# Designing a nanobody against a Marinimicrobia lipocalin-like protein

The target is a lipocalin-like domain-containing protein from a Marinimicrobia bacterium.

Target sequence: MKMIFVLLISIIFFYSCEEEEVIEEQSLVGSWEQFEKKTTSSGGWQPLPNGFFWNITFNSDGTHINAQGNFMATYDCTGTWLVSGSRLTIANDCGRKKQDLKMHFSIEDSVLSWVHEFSEAGEKFKRK

Starting nanobody, numbered sequentially rather than by an antibody scheme: EVQLVESGGGLVQAGGSLRLSCVASGITLDDDNMAWYRQPPGNERDWVATIDDDKTKYADSVKGRFTVSRDNAKNTLYLQMNSLEPEDTATYYCWDQLPKIWGQGTLVTVSS

The two are predicted to dock like this:
């Protein structure tokens, strides 16, 4: 079966092409640095405002770490992540507040892009 | 579902004042790091003011004229804008760093 065969191949080729579902999950694993944002559905992609940053590492065991912030404060956050189709859910614990982030994501040419489900705001990350 | 909704924008004469409100639903704002940004017509979105717990910081262009505050009982962030200038004309957005949500914006137009 193609799905089983592709999964076996992915064990051998950690960074190689595989079935789309497996490849997308494996493609998220790693470290990412934000370089663009989109604030509304009507807006285009724009550079980050001065002082903004977001760096995320998705671990293969389903955990993540991230650091995010602006002019005033930096947050070091941890939690878990889950993919279902193109939907990414991040359980995000930043100490003062826990939040689930829900977005639809894609990866193309080492660029991770996503749009939040309700606001349609988005972020773009380059692989580190 | 989490939302931020700005209000209080409008047309005002130079030297006047406005207070913007940003009402949150689906979360509590308590000690969140929150900010006001503004986008002048045809320009990029610029930082205006940030509040983190009880600490505040302002862009140089608005220091002494604008005050950010919040009312936890009303789950609302405010921007008090005094001594308004035509250069303050912009769409004003509130931002909550956690959960990374923008409001839809409220337009402020300052006439000379």
């Amino acid at each position: 079966m193609k799905m089983i065969f592709v999964l076996l191949i992915s064990i051998i080729f950690f960074y190689s092409c595989e079935e789309e579902e497996v490849i997308e999950e494996q493609s998220l694993v790693g470290s990412w640095e934000q370089f663009e944002k989109k604030t509304t559905s009507s807006g285009g992609w724009q550079p980050l405002p001065n002082g903004f940053f977001w760096n995320i590492t998705f671990n293969s065991d389903g955990t993540h770490i991230n650091a995010q912030g602006n002019f005033m404060a930096t947050y070091d956050c941890t939690g878990t992540w889950l993919v279902s189709g193109s939907r990414l859910t991040i359980a995000n614990d930043c100490g003062r507040k826990k939040q689930d982030l829900k977005m639809h994501f894609s990866i193309e040419d080492s660029v991770l892009s996503w749009v939040h489900e309700f606001s349609e705001a988005g972020e773009k990350f380059k692989r580190k | 579902e989490v939302q931020l909704v700005e209000s209080g924008g409008g047309l005002v004469q130079a030297g006047g004042s406005l207070r913007l409100s940003c009402v949150a639903s689906g979360i509590t704002l308590d000690d969140d790091n929150m900010a006001w940004y503004r986008q002048p017509p045809g320009n990029e979105r610029d930082w205006v003011a940030t509040i983190d717990d009880d600490k505040t910081k302002y862009a140089d262009s608005v220091k002494g004229r604008f005050t950010v505050s919040r009312d936890n009982a009303k789950n609302t962030l405010y921007l008090q804008m005094n001594s308004l200038e035509p250069e303050d004309t912009a769409t004003y957005y509130c931002w909550d760093q956690l959960p990374k949500i923008w409001g839809q914006g409220t337009l402020v137009t300052v006439s000379s």

All structures and outcomes here come from computation, not from experiment.

## 1. What do I27T in CDR1 and K100V in CDR3 do?

Predicted binding is weaker, so the starting design remains the parent. Binder I27 only grazes target Q99, whereas K100 lies against target W54 and hydrogen-bonds to Q68. A valine side chain cannot make that bond, but the mutant cannot be placed reliably, leaving the cause uncertain.

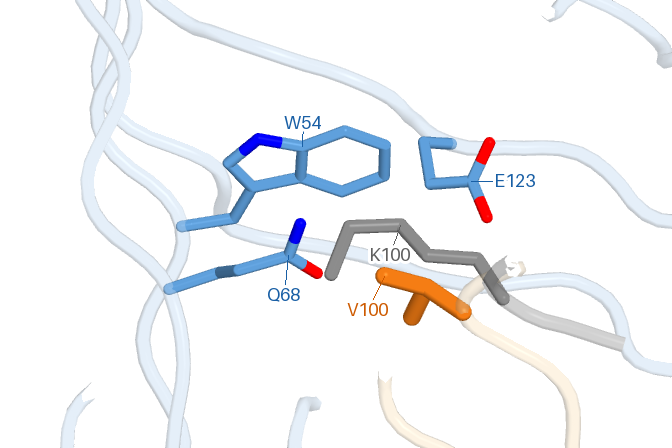
K100V, with the old side chain gray, the new one orange, and target W54, Q68 and E123 blue. Each close-up shows one of several predicted models, with close polar atoms joined by dashes; the discussion ignores those that don't recur across predictions.

## 2. How does N33P in CDR1 fare?

It is expected to enhance affinity and becomes the parent. Proline keeps the contact with target Y75 but gives up hydrogen bonds to N70 and Y75. The contacts do not explain the gain; perhaps the rigid ring favors a useful backbone shape.

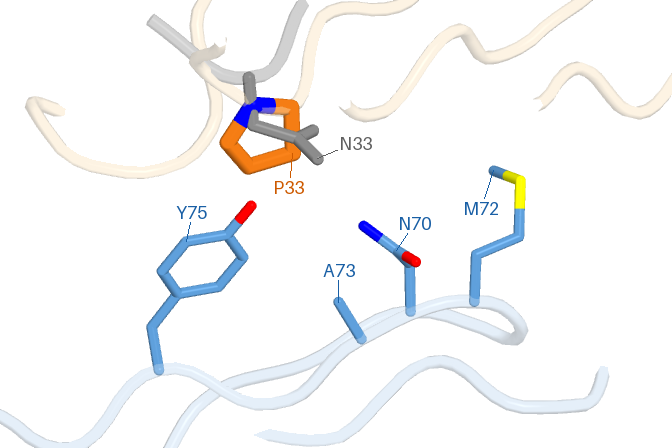
N33P beside target N70, M72, A73 and Y75.

## 3. What follows from T50I in CDR2 and W95R in CDR3?

The mutant is a poorer predicted binder and is dropped. Binder I50 reaches beyond target M72 to F52 and F71, while R95 trades contact with target F52 for a salt bridge to E123. Lost aromatic packing may outweigh these additions, though either change could be responsible.

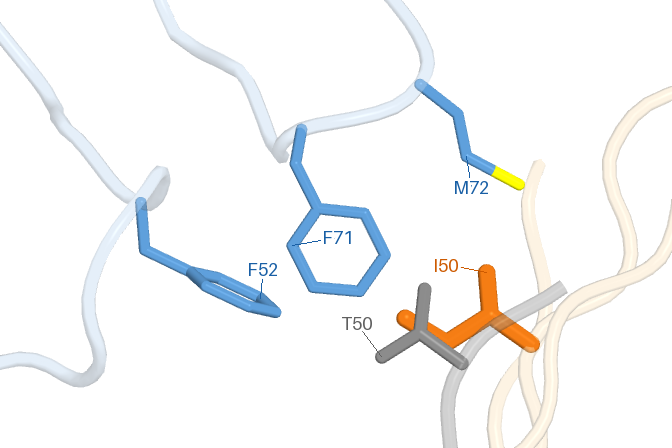
T50I with target F52, F71 and M72.

## 4. What about D52E in CDR2 with P99N in CDR3?

This pair is predicted to bind better, and both changes are kept. In a shifted pose, the longer E52 moves its hydrogen bond from target Y75 to N70 and touches M72, A73 and Y75. Where proline only brushed the target, N99 meets target K98 and hydrogen-bonds to the Q99 backbone. Binder D32 also gains a salt bridge to target K98. Neither change can be credited alone.

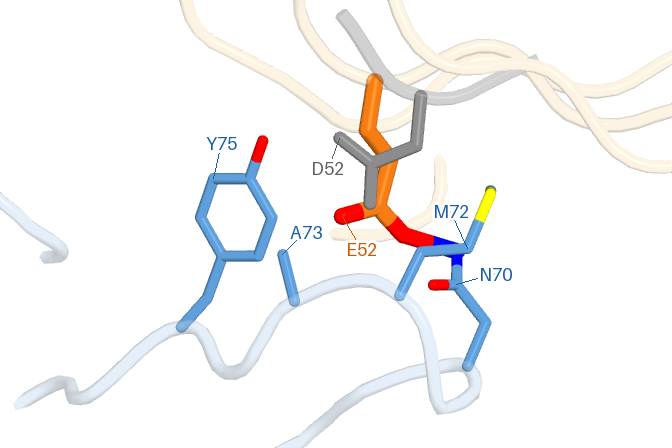
D52E among target N70, M72, A73 and Y75.

## 5. How do K55R in CDR2 and L98E in CDR3 compare with the parent?

Predicted binding is much weaker, and the parent stays. Binder position 55 loses target M72. L98 nestles among target Q68, Y75, C94 and K98, whereas glutamate pairs with target R96 in a shifted pose. A salt bridge may be a poor substitute for that packing.

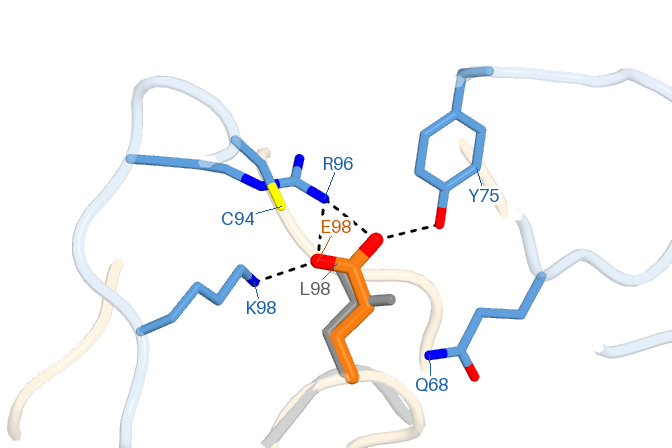
L98E with target Q68, Y75, C94, R96 and K98.

## 6. What do D31N in CDR1 and W95F in CDR3 do?

They are expected to reduce affinity and are not kept. Neutral N31 replaces a salt bridge to target R96 with a backbone hydrogen bond. The smaller ring at binder position 95 moves from target S119 and A121 to F52 as the pose shifts. Lost charge or lost bulk could each matter.

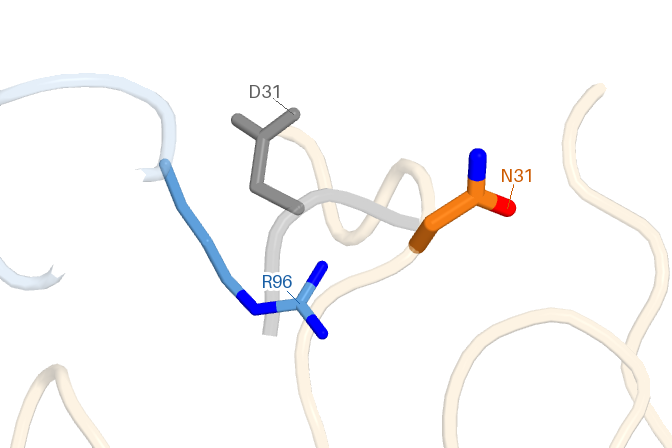
D31N near target R96, with the old binder laid onto the new pose.

## 7. What happens with D32L in CDR1 and K57R in CDR2?

The mutant is inferior by the score, so the parent stands. Binder L32 rests against target R96 but cannot keep the salt bridge to K98. R57 touches target F71 just as lysine did, which points tentatively to position 32.

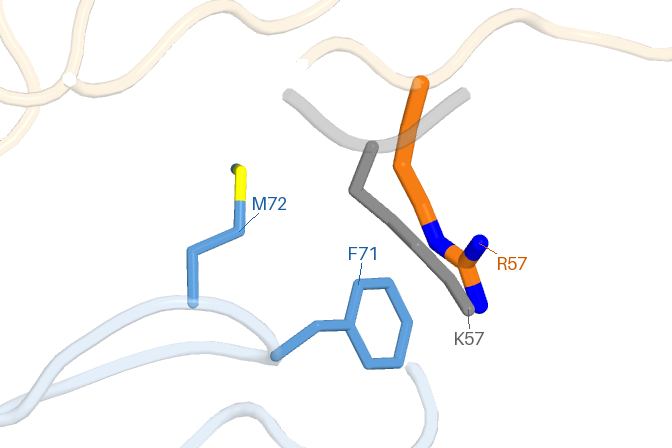
K57R beside target F71 and M72.

## 8. How do P33F in CDR1 and I101D in CDR3 fare?

They make a far poorer predicted binder and are discarded. Binder F33 touches target G69 as well as Y75, while position 101 exchanges a faint contact with target Q99 for one with S119. The added bulk, lost rigidity or new charge could be to blame.

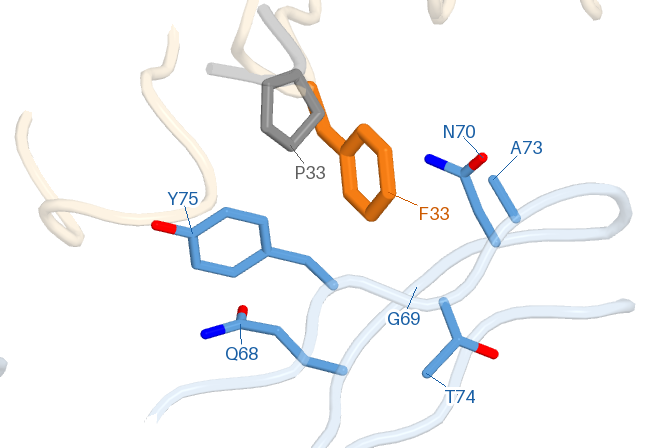
P33F with target Q68, G69, N70, A73, T74 and Y75.

## 9. What does P33M do on its own?

It is predicted to bind much worse, so proline stays. Methionine contacts target N70 and Y75 and makes a backbone hydrogen bond to the latter, yet binder V2, Y37 and N99 all lose contacts. A flexible residue here may unsettle the wider fit.

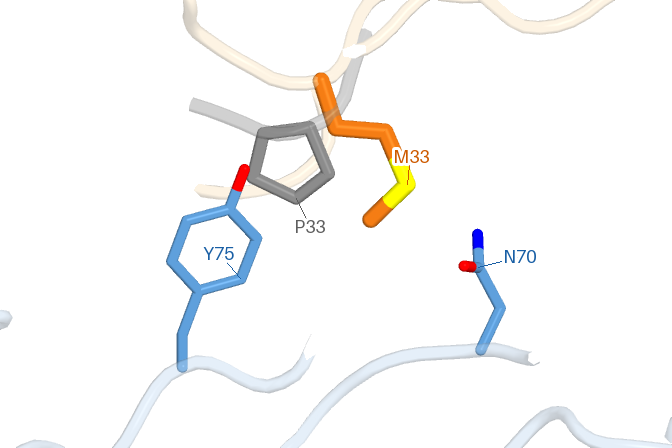
P33M beside target N70 and Y75.

## 10. What about D32F in CDR1?

Predicted binding is weaker, and the change is dropped. Like leucine, phenylalanine leans on target R96 and forfeits the salt bridge to K98. Binder L98 and N99 lose touch with that lysine too. Large hydrophobic side chains appear ill-suited to this basic patch.

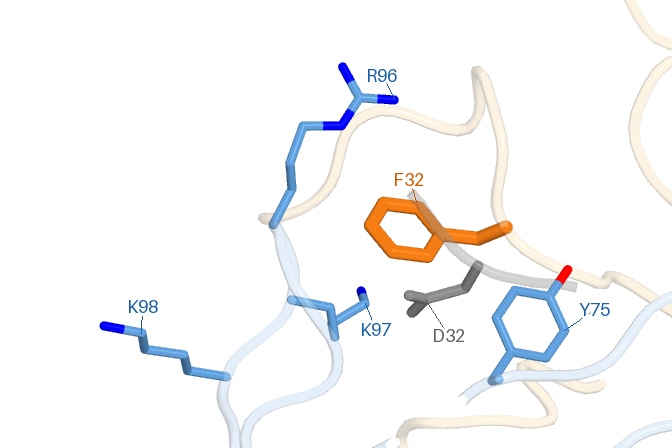
D32F with target Y75, R96, K97 and K98.

## 11. What follows from Q97Y and L98S in CDR3?

The pair is expected to reduce affinity sharply and is set aside. In a shifted pose, Y97 turns glancing contacts into packing against target Q68, G69 and Y75, with hydrogen bonds to Q68 and N70. Small, polar S98 gives up nearly all of leucine's packing, which may cost more than tyrosine adds.

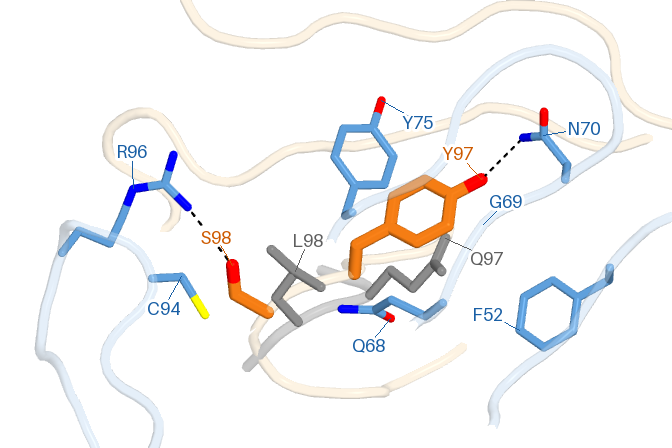
Q97Y and L98S among target F52, Q68, G69, N70, Y75, C94 and R96.

## 12. How does N99E in CDR3 compare with the parent?

It is far inferior by the score and is not kept. Glutamate gains a salt bridge to target K98 but loses the hydrogen bond to the Q99 backbone, and binder L98 leaves target C94. Those contacts may matter more than the new charge pair.

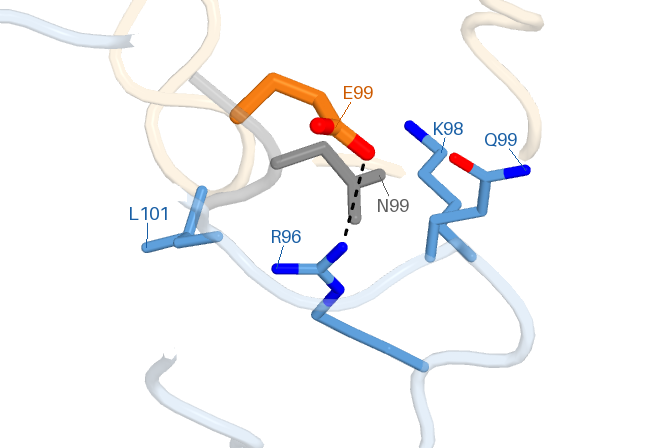
N99E near target R96, K98, Q99 and L101.

## 13. What do D32S in CDR1 and E52L in CDR2 do?

Predicted binding is much weaker, leaving the parent in place. Binder S32 loses the salt bridge to target K98 and finds no lasting partner. L52 retains only target M72, its nonpolar side chain unable to hydrogen-bond to N70. Either loss could contribute.

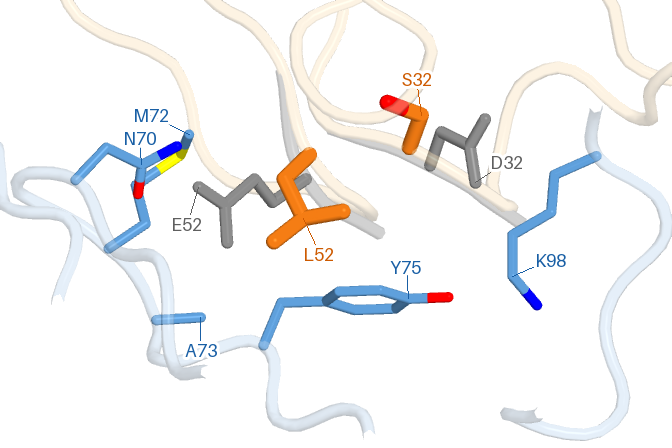
E52L and D32S with target N70, M72, A73, Y75 and K98.

## 14. What happens with D32T in CDR1 and N99R in CDR3?

The mutant is a better predicted binder and becomes the parent. T32 gives up the salt bridge to target K98 without a steady replacement, while R99 hydrogen-bonds to target Q99. The pose shifts, bringing binder V2 onto target F118 and binder Y37 onto target P49 and F52. This hydrophobic framework packing may explain the gain, though the two changes cannot be separated.

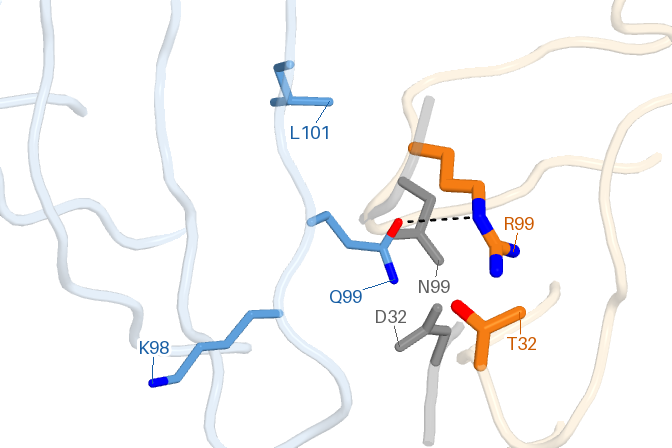
N99R and D32T with target K98, Q99 and L101.

## 15. How do E52Y in CDR2 and K100F in CDR3 fare?

They are predicted to bind far worse and are dropped. In the parent, E52 now forms a salt bridge with target R96, while K100 lies along target W54 and H116 and hydrogen-bonds to Q68. Tyrosine lacks the charge and phenylalanine the donor, but the mutant's placement is too uncertain to confirm a cause.

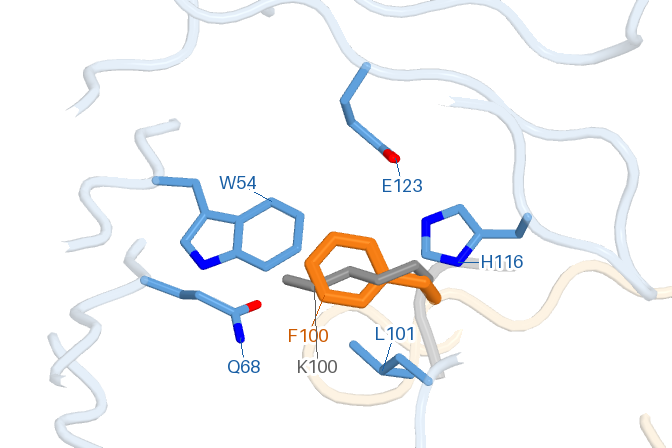
K100F with target W54, Q68, L101, H116 and E123.

## 16. What about P33I in CDR1 with T50I in CDR2?

Expected affinity falls steeply, so the parent stays. Binder I33 still meets target Y75, and I50 settles against target F52 and M72 where threonine only skimmed N70 and Y75. The pose shifts, however, and binder V2 and Y37 lose their recently gained packing, a plausible source of the decline.

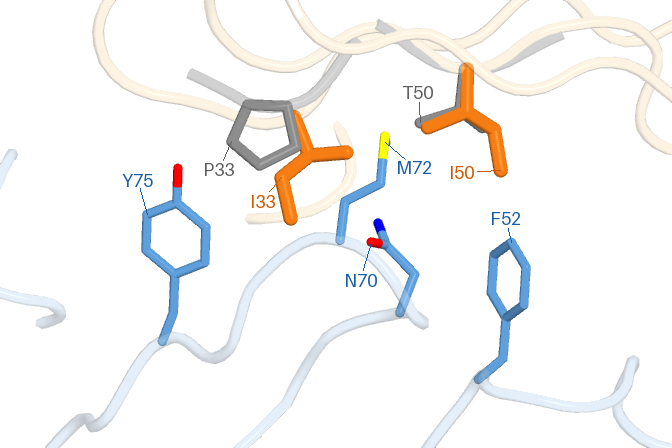
T50I and P33I near target F52, N70, M72 and Y75, with the old binder laid onto the new pose.

## 17. What do L98N and R99P in CDR3 do?

The result is a much poorer predicted binder, which is discarded. In the parent, L98 sits against target C94 and R96, and R99 hydrogen-bonds to target Q99. The changes remove a hydrophobic side chain and a donor, but no dependable model shows the new contacts.

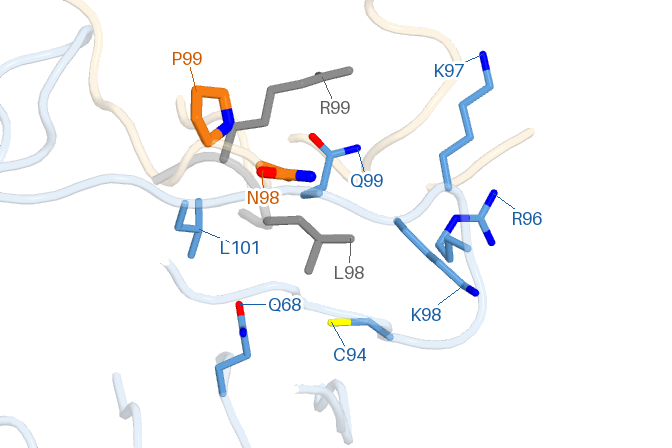
L98N and R99P near target Q68, C94, R96 and Q99, with the mutant laid onto the parent's pose.

## 18. What follows from D53Y in CDR2?

Predicted binding is far weaker, and aspartate stays. Neither side chain holds a stable contact with the target, so local contacts offer no explanation. The effect may be indirect, since the pose shifts and binder V2 and Y37 leave target F118, P49 and F52.

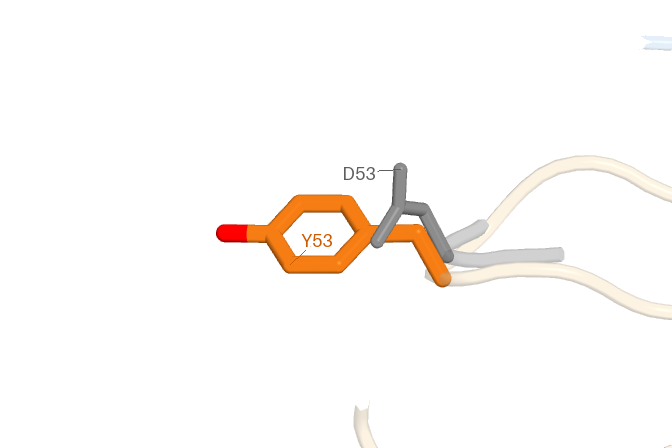
D53Y, with the old binder laid onto the new pose and no target residue close enough to draw.

## 19. How does P33L in CDR1 fare?

It is predicted to bind worse and is not kept. Leucine maintains contact with target Y75 and adds a backbone hydrogen bond to it. Elsewhere, binder W47 loses target N70, and binder R99 approaches the similarly charged target K97. Again, proline's shape may matter more than extra local contacts.

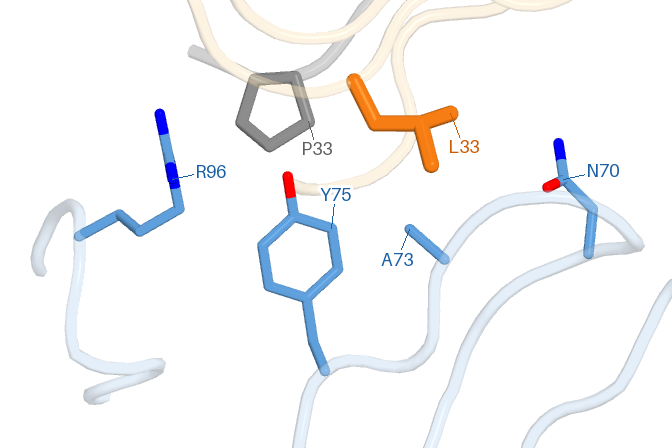
P33L beside target N70, A73, Y75 and R96.

## What does this target want from a binder?

The best design is mutant 14, which differs from the start by D32T, N33P, D52E and P99R. It is predicted to bind far better than the starting nanobody, and its interface is modelled with confidence.

Final sequence: EVQLVESGGGLVQAGGSLRLSCVASGITLDDTPMAWYRQPPGNERDWVATIEDDKTKYADSVKGRFTVSRDNAKNTLYLQMNSLEPEDTATYYCWDQLRKIWGQGTLVTVSS

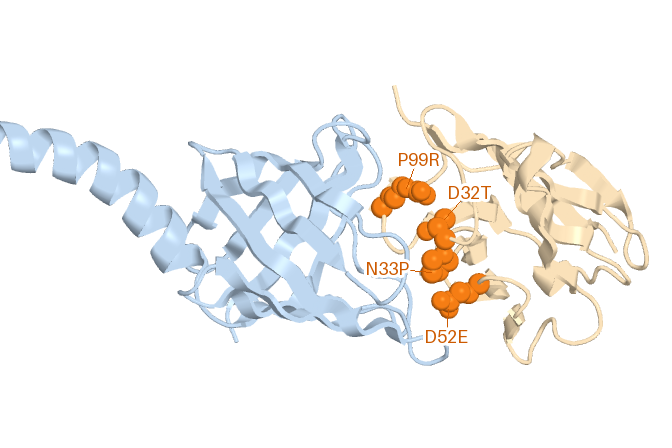
The final complex, with the target pale blue, the binder pale orange and the side chains that differ from the start as orange spheres.

In CDR3, the predictions favor aromatic W95 against target F52, hydrophobic L98 against target C94 and R96, and a hydrogen-bond donor at position 99 for target Q99. Binder Q97 and K100 hydrogen-bond to target Q68, with the long lysine also lying along W54 and H116.

Elsewhere they favor proline at binder position 33 against target Y75, a small polar residue at 32, and acidic D30 and E52 opposite target K97 and R96. Framework V2, Y37, W47 and W102 supply hydrophobic packing across target F118, P49, F52 and M72.

The clearest things to avoid, judging from predictions for single changes, are methionine or leucine at binder position 33, phenylalanine at 32, tyrosine at 53 and glutamate at 99. Paired changes argue less firmly against polar residues at 98, isoleucine at 50, and replacing E52, W95 or K100. Overall, the predictions favor preserving the fit of the whole interface over adding an isolated salt bridge or a larger side chain.